The target is a DUF1573 domain-containing protein from Flavobacteriia.

Target sequence: MKIIYTTLALSFFFFLYSCNNSTELELGEKTIIKVNEVFDAGEVMKGKIIEAKFSVKNEGKNPLIIGEVRGSCACTVASKPTEPIQPGDTKEIIAKVNTDKMSSGKISKSVRIVANTEPSVTIVTIKAKIKI

Starting nanobody, numbered sequentially along the chain: QVQLVESGGGLVQPGGSLRLSCAASGFTSDNIYMYWVRQAPGKGPEWLSHMHIKKSSAKYTDSVKGRFTISRDNAKNTLYLQMNSLKPDDTAVYYCVAIVIDPGPRWYWGQGTQVTVSS

Computed backbone of the complex, before any changes:
């Protein structure tokens, strides 16, 4: 009698533990992007090309996929990562700003980065002061 | 339409070996990265190894480098993970994942296969 009750208690404990075998799945598609939000080119002579480098770090636990990268008017994306960026790794986005048709003074151009992040769009800025 | 089916998991003693397989079908693009990912109970995902389906180069996380080898048989559309020198800390569910880059990133997961390393 006593041995039977002990066996039933152990079986009940195992049964409850087995039934509560829900996987807390933290496998996700999203990760964390860290990037320098501003590239300041300083003073730039009209007609020069600004080369802006944005260091993109994956600070999350899933691969970072850089999708569309698009510059505002006069800003062209020269290169972007084409391979997934592993957790902890850093890669570069390079954008170029053509200043040929710009007036003197301060300018601000944006680069829109689409990725598997929350939010999915990250906007970074290129600043300069155009001199004649 | 994309399907990934893992196999080859099981119980193994410390120091033992296993080879995991991932049979893949239904790809409509060729810009695809295939991964092995594991998740142990109460831990976050660990992205172990990957390769592009059209390239022979492979990447590994530090915890498995030198012990695990990723490979692919193009004729069979099958990804492998050769796991050597297994440790109790390698106990996890192992997932095959395909990340299709173009036209926009999409993830496809297998259902997972259990690997248990214990005496």
């Amino acid at each position: 009698m006593k041995i039977i009750y002990t066996t039933l208690a152990l079986s009940f404990f195992f049964f409850l533990y087995s039934c509560n075998n829900s996987t807390e799945l933290e496998l996700g598609e999203k990760t964390i992007i860290k990037v320098n939000e501003v590239f300041d080119a300083g003073e730039v002579m009209k007609g020069k090309i600004i080369e802006a480098k944005f260091s993109v770090k994956n600070e999350g636990k899933n691969p970072l996929i850089i999708g569309e990268v698009r510059g505002s008017c006069a800003c062209t994306v020269a290169s972007k990562p084409t391979e997934p960026i592993q957790p902890g790794d850093t890669k570069e986005i390079i954008a170029k700003v053509n200043t040929d048709k710009m007036s003197s003074g301060k300018i601000s151009k944006s680069v829109r980065i689409v990725a598997n992040t929350e939010p999915s769009v990250t906007i970074v800025t290129i600043k300069a002061k155009i001199k004649i | 339409q994309v399907q990934l089916v893992e196999s080859g998991g099981g119980l193994v003693q410390p120091g033992g070996s296993l080879r995991l397989s991932c049979a893949a079908s239904g790809f409509t693009s060729d810009n695809i990265y295939m991964y092995w990912v594991r998740q142990a109970p109460g831990k976050g995902p660990e992205w172990l190894s990957h390769m592009h389906i059209k390239k022979s180069s492979a990447k590994y996380t530090d915890s498995v480098k030198g012990r695990f080898t990723i490979s692919r048989d193009n004729a069979k559309n099958t990804l492998y993970l050769q796991m050597n020198s297994l440790k109790p800390d390698d106990t996890a569910v192992y997932y095959c994942v395909a990340i299709v880059i173009d036209p926009g990133p999409r993830w496809y997961w297998g259902q997972g296969t259990q690997v248990t390393v214990s005496s």

All structures and all judgments of binding here are computed predictions, not measurements.

The first trial mutates the nanobody's histidine 50 to aspartate in CDR2 and proline 105 to glutamate in CDR3. Binding probably deteriorates sharply relative to the template, meaning the best design so far. In the template, His50 rests against target Gln86 and Pro105 against target Ile65, whereas the variant cannot be placed reliably. A carboxylate may suit the nonpolar Ile65 poorly, but either mutation could be responsible, and neither is kept.

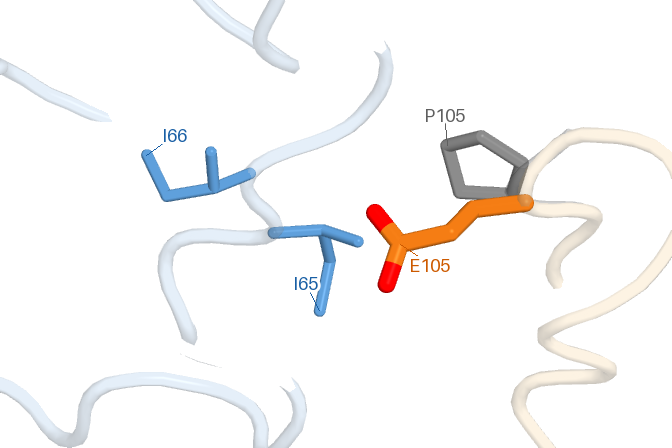
Proline 105 (gray) to glutamate (orange), overlaid on the template's pose, with target Ile65 and Ile66 (blue). Dashes in these pictures mark polar contacts in a single prediction; the text follows the consensus of the predictions, so the two can differ.

Trial 2 changes lysine 55 to methionine in CDR2 and proline 105 to isoleucine. The modelled complex appears about as stable as the template, which is retained. Neither residue at 55 engages the target consistently, and Ile105 lies against target Ile65 as proline does, exchanging one nonpolar contact for another.

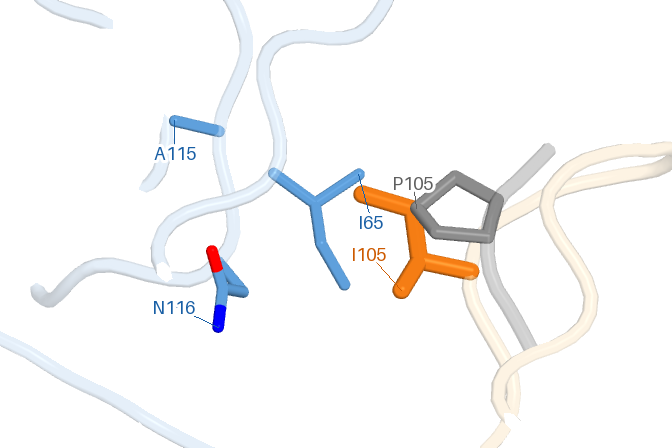
Proline 105 to isoleucine, with target Ile65, Ala115 and Asn116.

Following tyrosine 33 to tryptophan in CDR1 and proline 105 to isoleucine, the complex in trial 3 is predicted to be far more stable. Both positions keep their target partners: Glu83 and Pro84 for 33, and Ile65 for 105. Binder Trp107 trades target Asn116 for Pro63, which binder Ile99 releases, and framework Trp109 gains a hydrogen bond to target Glu29. Since Ile105 belongs to a neutral pair in trial 2, the broader tryptophan ring is the likelier contributor, although it is not tested alone. Both mutations enter the template.

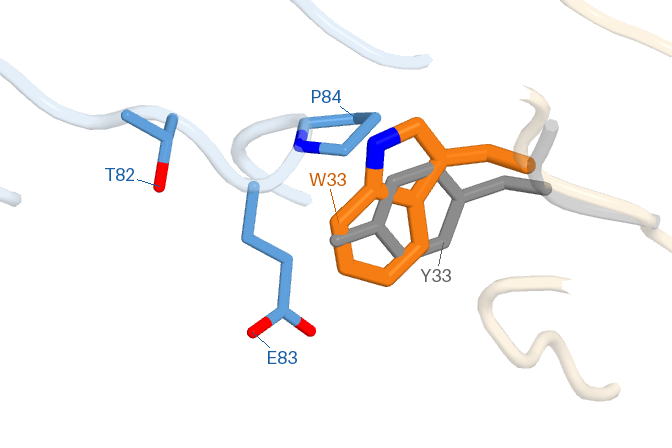
Tyrosine 33 to tryptophan, with target Thr82, Glu83 and Pro84.

In trial 4, tyrosine 35 to valine in CDR1 and isoleucine 105 to tyrosine render the binder much less adherent in the model. The template's Tyr35 covers target Pro63, Pro84 and Gln86 and hydrogen-bonds to the last, while Ile105 meets target Ile65. Valine lacks tyrosine's reach and hydroxyl, but the variant has no dependable pose to show which mutation matters. Both are discarded.

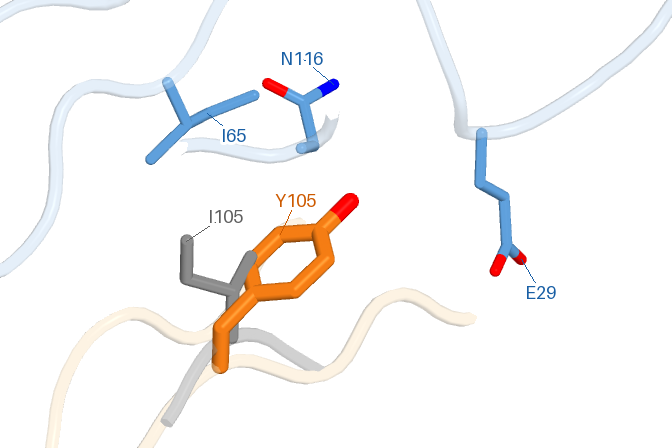
Isoleucine 105 to tyrosine, overlaid on the template's pose, with target Glu29, Ile65 and Asn116.

For trial 5, with glycine 104 to aspartate and tryptophan 107 to phenylalanine in CDR3, binding probably improves. Position 104 makes no lasting contact before or after. The binder shifts, and Phe107 keeps target Glu29 and Pro63, leaves Ile65 and adds a backbone hydrogen bond to Glu29. Binder Ile105 now also reaches target Ala115 and Asn116. The smaller ring may let the loop settle more favorably, offsetting lost hydrogen bonds from framework Trp47 and Trp109 and the lost contact of His50 with target Gln86. The two mutations are carried forward together.

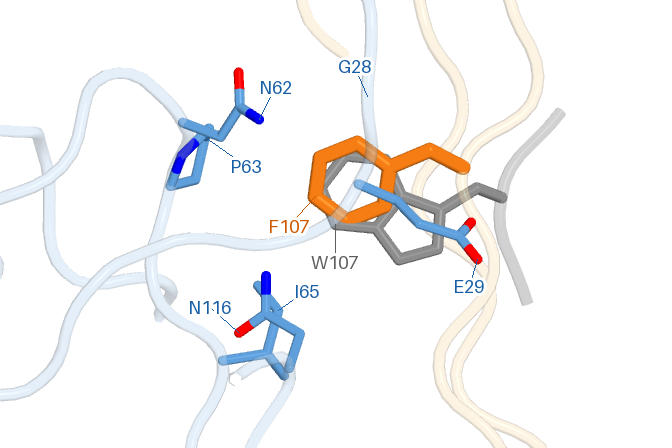
Tryptophan 107 to phenylalanine, with target Glu29, Pro63 and Ile65.

Carrying isoleucine 105 to threonine and arginine 106 to glycine, the computed complex in trial 6 appears far less stable than the template. In a shifted pose, Thr105 holds target Ile65 but loses Ala115 and Asn116. Gly106 gives up arginine's glancing contact with target Glu29, and the Phe107 backbone hydrogen bond disappears. Reduced nonpolar coverage and a looser loop may outweigh the gains, which include a salt bridge from binder Asp102 to target Lys80. The template stands.

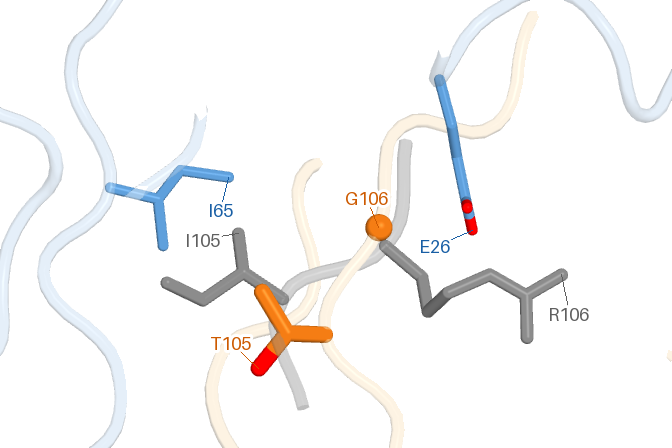
Isoleucine 105 to threonine and arginine 106 to glycine, with the template overlaid on the new pose beside target Glu26 and Ile65.

After tryptophan 33 to leucine and histidine 50 to lysine in trial 7, predicted stability falls steeply. Leu33 retains target Pro84 but not Glu83. Lys50 replaces histidine's hydrogen bond to target Glu83 with a salt bridge and also touches Pro84. The binder moves, breaking hydrogen bonds from Tyr35 to target Gln86 and from Trp47 to the backbone of target Lys61. The new charge pair apparently cannot make up for these losses, and neither mutation is adopted.

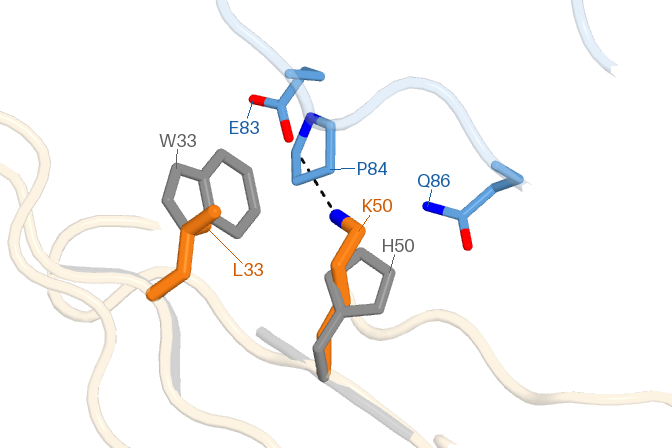
Tryptophan 33 to leucine and histidine 50 to lysine, with the template overlaid on the new pose beside target Glu83, Pro84 and Gln86.

Trial 8 introduces tyrosine 35 to serine and, in CDR3, isoleucine 99 to leucine, which are expected to weaken the binder's grip greatly. In the template, both positions contact target Pro63, and Ile99 also meets target Ile65. Serine is probably too small to replace the ring, although no reliable pose emerges to confirm this. The pair is dropped.

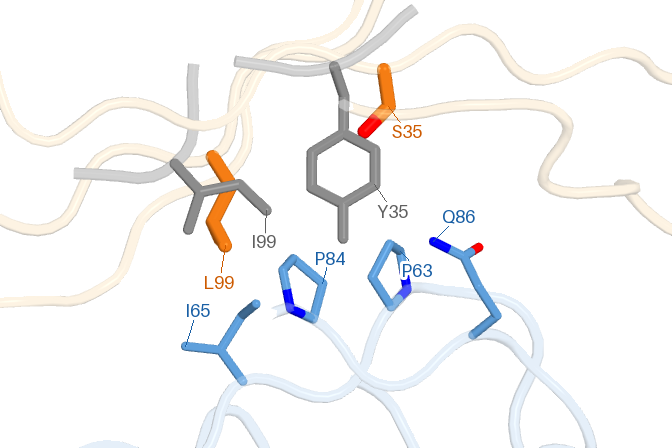
Tyrosine 35 to serine and isoleucine 99 to leucine, with target Pro63, Ile65, Pro84 and Gln86.

With tyrosine 35 to phenylalanine and phenylalanine 107 to asparagine in trial 9, binding probably worsens greatly. Phe35 still covers both target prolines but has no hydroxyl for Gln86. Asn107 hydrogen-bonds to the target backbone at Gly28 and Glu29 but abandons Pro63, and binder Lys59 loses its salt bridge to target Glu83. The added polar contacts seem a poor exchange, and the template is unchanged.

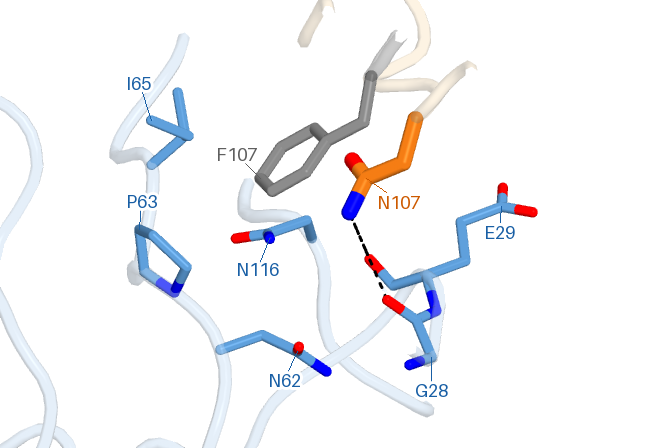
Phenylalanine 107 to asparagine, with target Gly28, Glu29 and Pro63.

Trial 10 combines isoleucine 105 to lysine with phenylalanine 107 to leucine, and the modelled complex appears much less stable than the template. The mutations put a charge where isoleucine covers target Ile65, Ala115 and Asn116, and remove the ring beside target Glu29 and Pro63. Either could disturb packing, but the variant's placement is too uncertain to tell. Neither is retained.

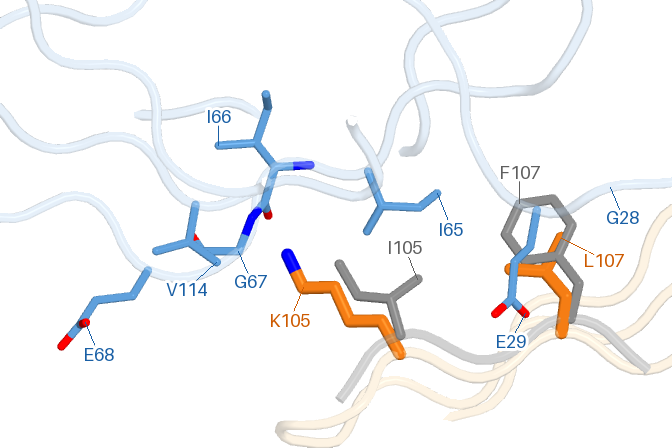
Isoleucine 105 to lysine and phenylalanine 107 to leucine, overlaid on the template's pose, with target Glu29, Ile65 and Glu68.

Following tyrosine 35 to phenylalanine and isoleucine 99 to leucine in trial 11, the complex is computed to be far less stable. Phe35 again keeps the target prolines without the Gln86 hydrogen bond, while Leu99 holds target Ile65 but loses Pro63. The backbone bond from Phe107 to target Glu29 also goes. Even conservative mutations thus seem able to upset the fit here, and both are rejected.

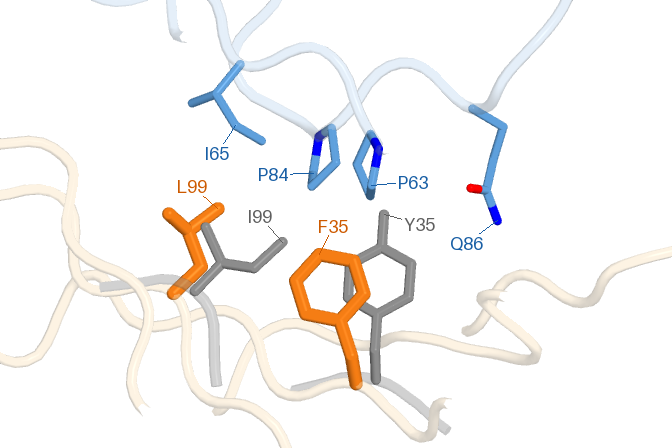
Tyrosine 35 to phenylalanine and isoleucine 99 to leucine, with target Pro63, Ile65, Pro84 and Gln86.

In trial 12, lysine 55 to serine and, in CDR3, isoleucine 101 to valine give the binder a firmer predicted hold. Position 55 still has no persistent partner, and Val101 rests on target Ile65 as isoleucine does. The contacts at these positions do not explain the gain. Both mutations join the template.

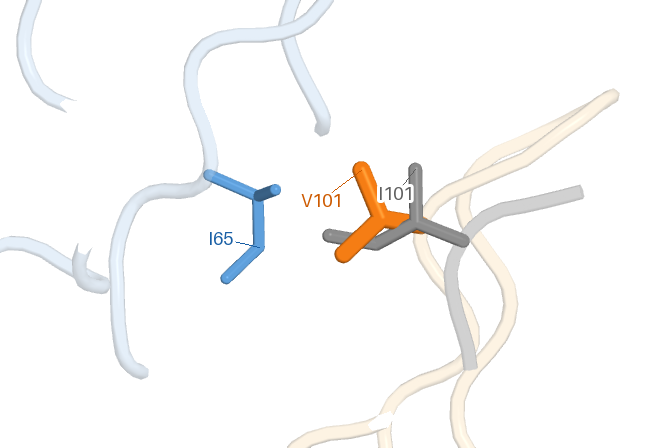
Isoleucine 101 to valine, with target Ile65.

For trial 13, with isoleucine 99 to valine and phenylalanine 107 to tryptophan, binding probably declines sharply. The shorter Val99 keeps target Ile65 but not Pro63. Phe107 in the current template contacts target Glu29, Pro63, Ile65 and Asn116, whereas Trp107 loses Asn116 and the backbone hydrogen bond to Glu29. Losses at either position could account for the result, and the template stays.

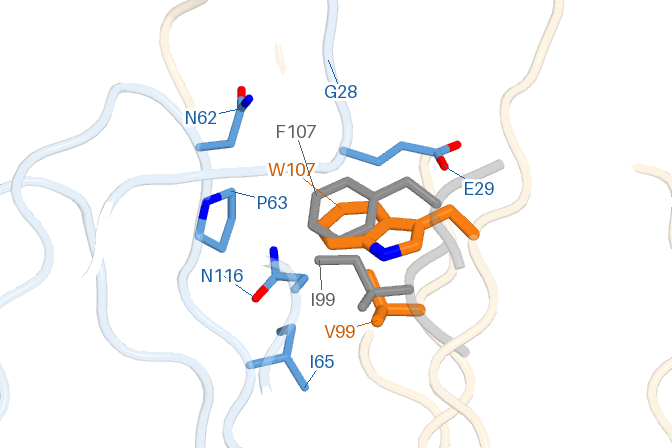
Isoleucine 99 to valine and phenylalanine 107 to tryptophan, with target Glu29, Pro63, Ile65 and Asn116.

Carrying arginine 106 to lysine and phenylalanine 107 to tryptophan, the predicted complex in trial 14 appears far less stable than the template. The template's Arg106 now forms a salt bridge with target Glu29, which Lys106 does not reproduce despite its charge. Trp107 again lacks the backbone hydrogen bond, and both it and Ile99 lose target Pro63. The recurring pattern suggests that the larger ring seats this loop less well. Neither mutation is kept.

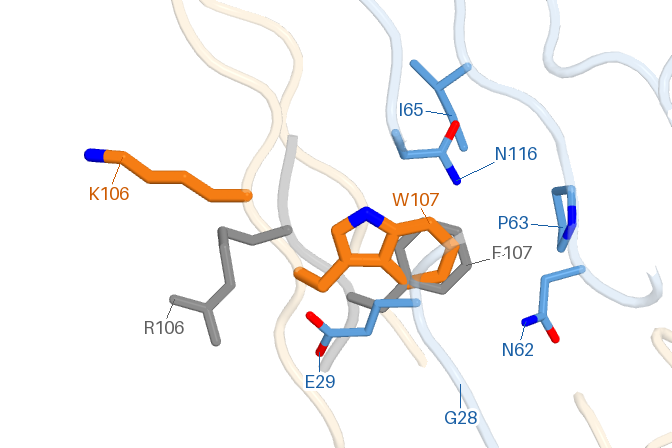
Arginine 106 to lysine and phenylalanine 107 to tryptophan, with target Glu29, Pro63, Ile65 and Asn116.

After tyrosine 35 to asparagine and valine 101 to phenylalanine in trial 15, the complex is expected to be much less stable. Asparagine may be unable to span target Pro63, Pro84 and Gln86 as tyrosine does, and phenylalanine may crowd valine's place against target Ile65. Without a trustworthy pose, both explanations remain conjecture. The variant is set aside.

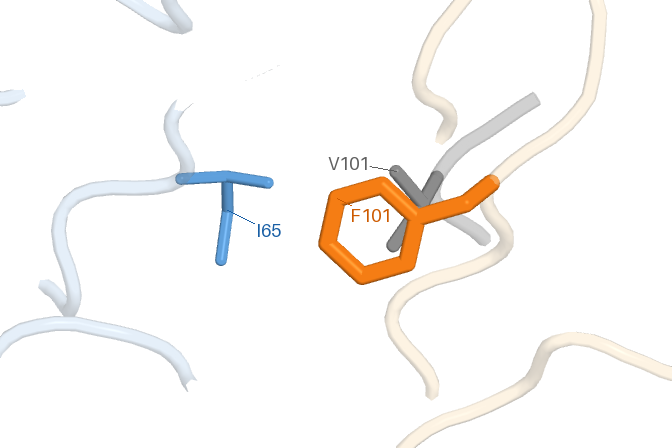
Valine 101 to phenylalanine, overlaid on the template's pose, with target Ile65.

In trial 16, tyrosine 35 to valine and isoleucine 99 to valine make the binder less adherent in the model. Val35 sustains none of tyrosine's contacts, and Val99 again keeps target Ile65 without Pro63. As the binder shifts, Trp47 loses target Lys61 and Asn62, and Lys59 loses target Glu83. New contacts, including His50 against target Pro84, may explain why the decline is milder than in other trials at position 35. The template is retained.

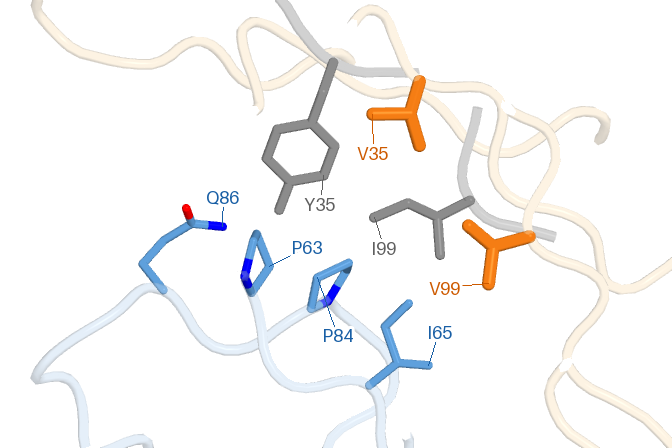
Tyrosine 35 to valine and isoleucine 99 to valine, with target Pro63, Ile65, Pro84 and Gln86.

With tyrosine 35 to aspartate and phenylalanine 107 to leucine in trial 17, binding probably deteriorates severely. Both template rings touch target Pro63, and the variant has no well-defined pose. Lost aromatic packing and a charge beside the target's prolines are plausible causes. Neither mutation is adopted.

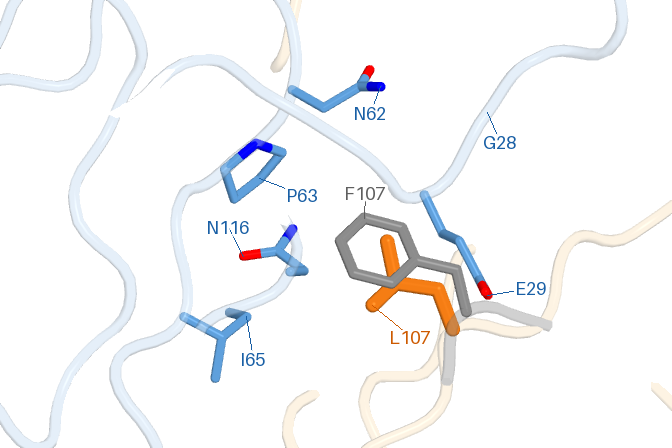
Phenylalanine 107 to leucine, overlaid on the template's pose, with target Glu29, Pro63, Ile65 and Asn116.

The best design is the template from trial 12, which is predicted to bind far better than the starting nanobody and has a confidently modelled interface. Its new residues are Trp33, Ser55, Val101, Asp104, Ile105 and Phe107.

Final sequence: QVQLVESGGGLVQPGGSLRLSCAASGFTSDNIWMYWVRQAPGKGPEWLSHMHIKSSSAKYTDSVKGRFTISRDNAKNTLYLQMNSLKPDDTAVYYCVAIVVDPDIRFYWGQGTQVTVSS

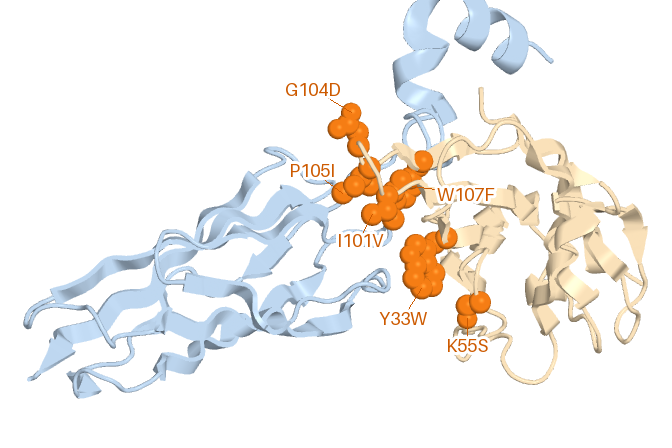
The final complex, with the target in pale blue, the binder in pale orange and side chains that differ from the start as orange spheres.

The predictions favor a binder that covers target Pro63, Ile65 and Pro84 with closely fitted nonpolar surfaces and adds polar contacts around them. In CDR1, this means a broad ring at 33 and tyrosine at 35, whose hydroxyl reaches target Gln86. In CDR3, it means the branched aliphatic Ile99, Val101 and Ile105 around target Ile65, with Arg106 and the Phe107 backbone engaging target Glu29. Binder His50 and Lys59 supply polar partners for target Glu83, and framework Trp47 holds target residues 61 to 63. Ser55 and Asp104 have no evident contact role.

The predictions disfavor every tested variant that replaces Tyr35 or Ile99, exchanges Phe107 or Arg106, or puts a polar or charged side chain at 105. Because mutations come in pairs, these preferences are inferred, but they consistently argue against trading fitted packing for an extra hydrogen bond or salt bridge.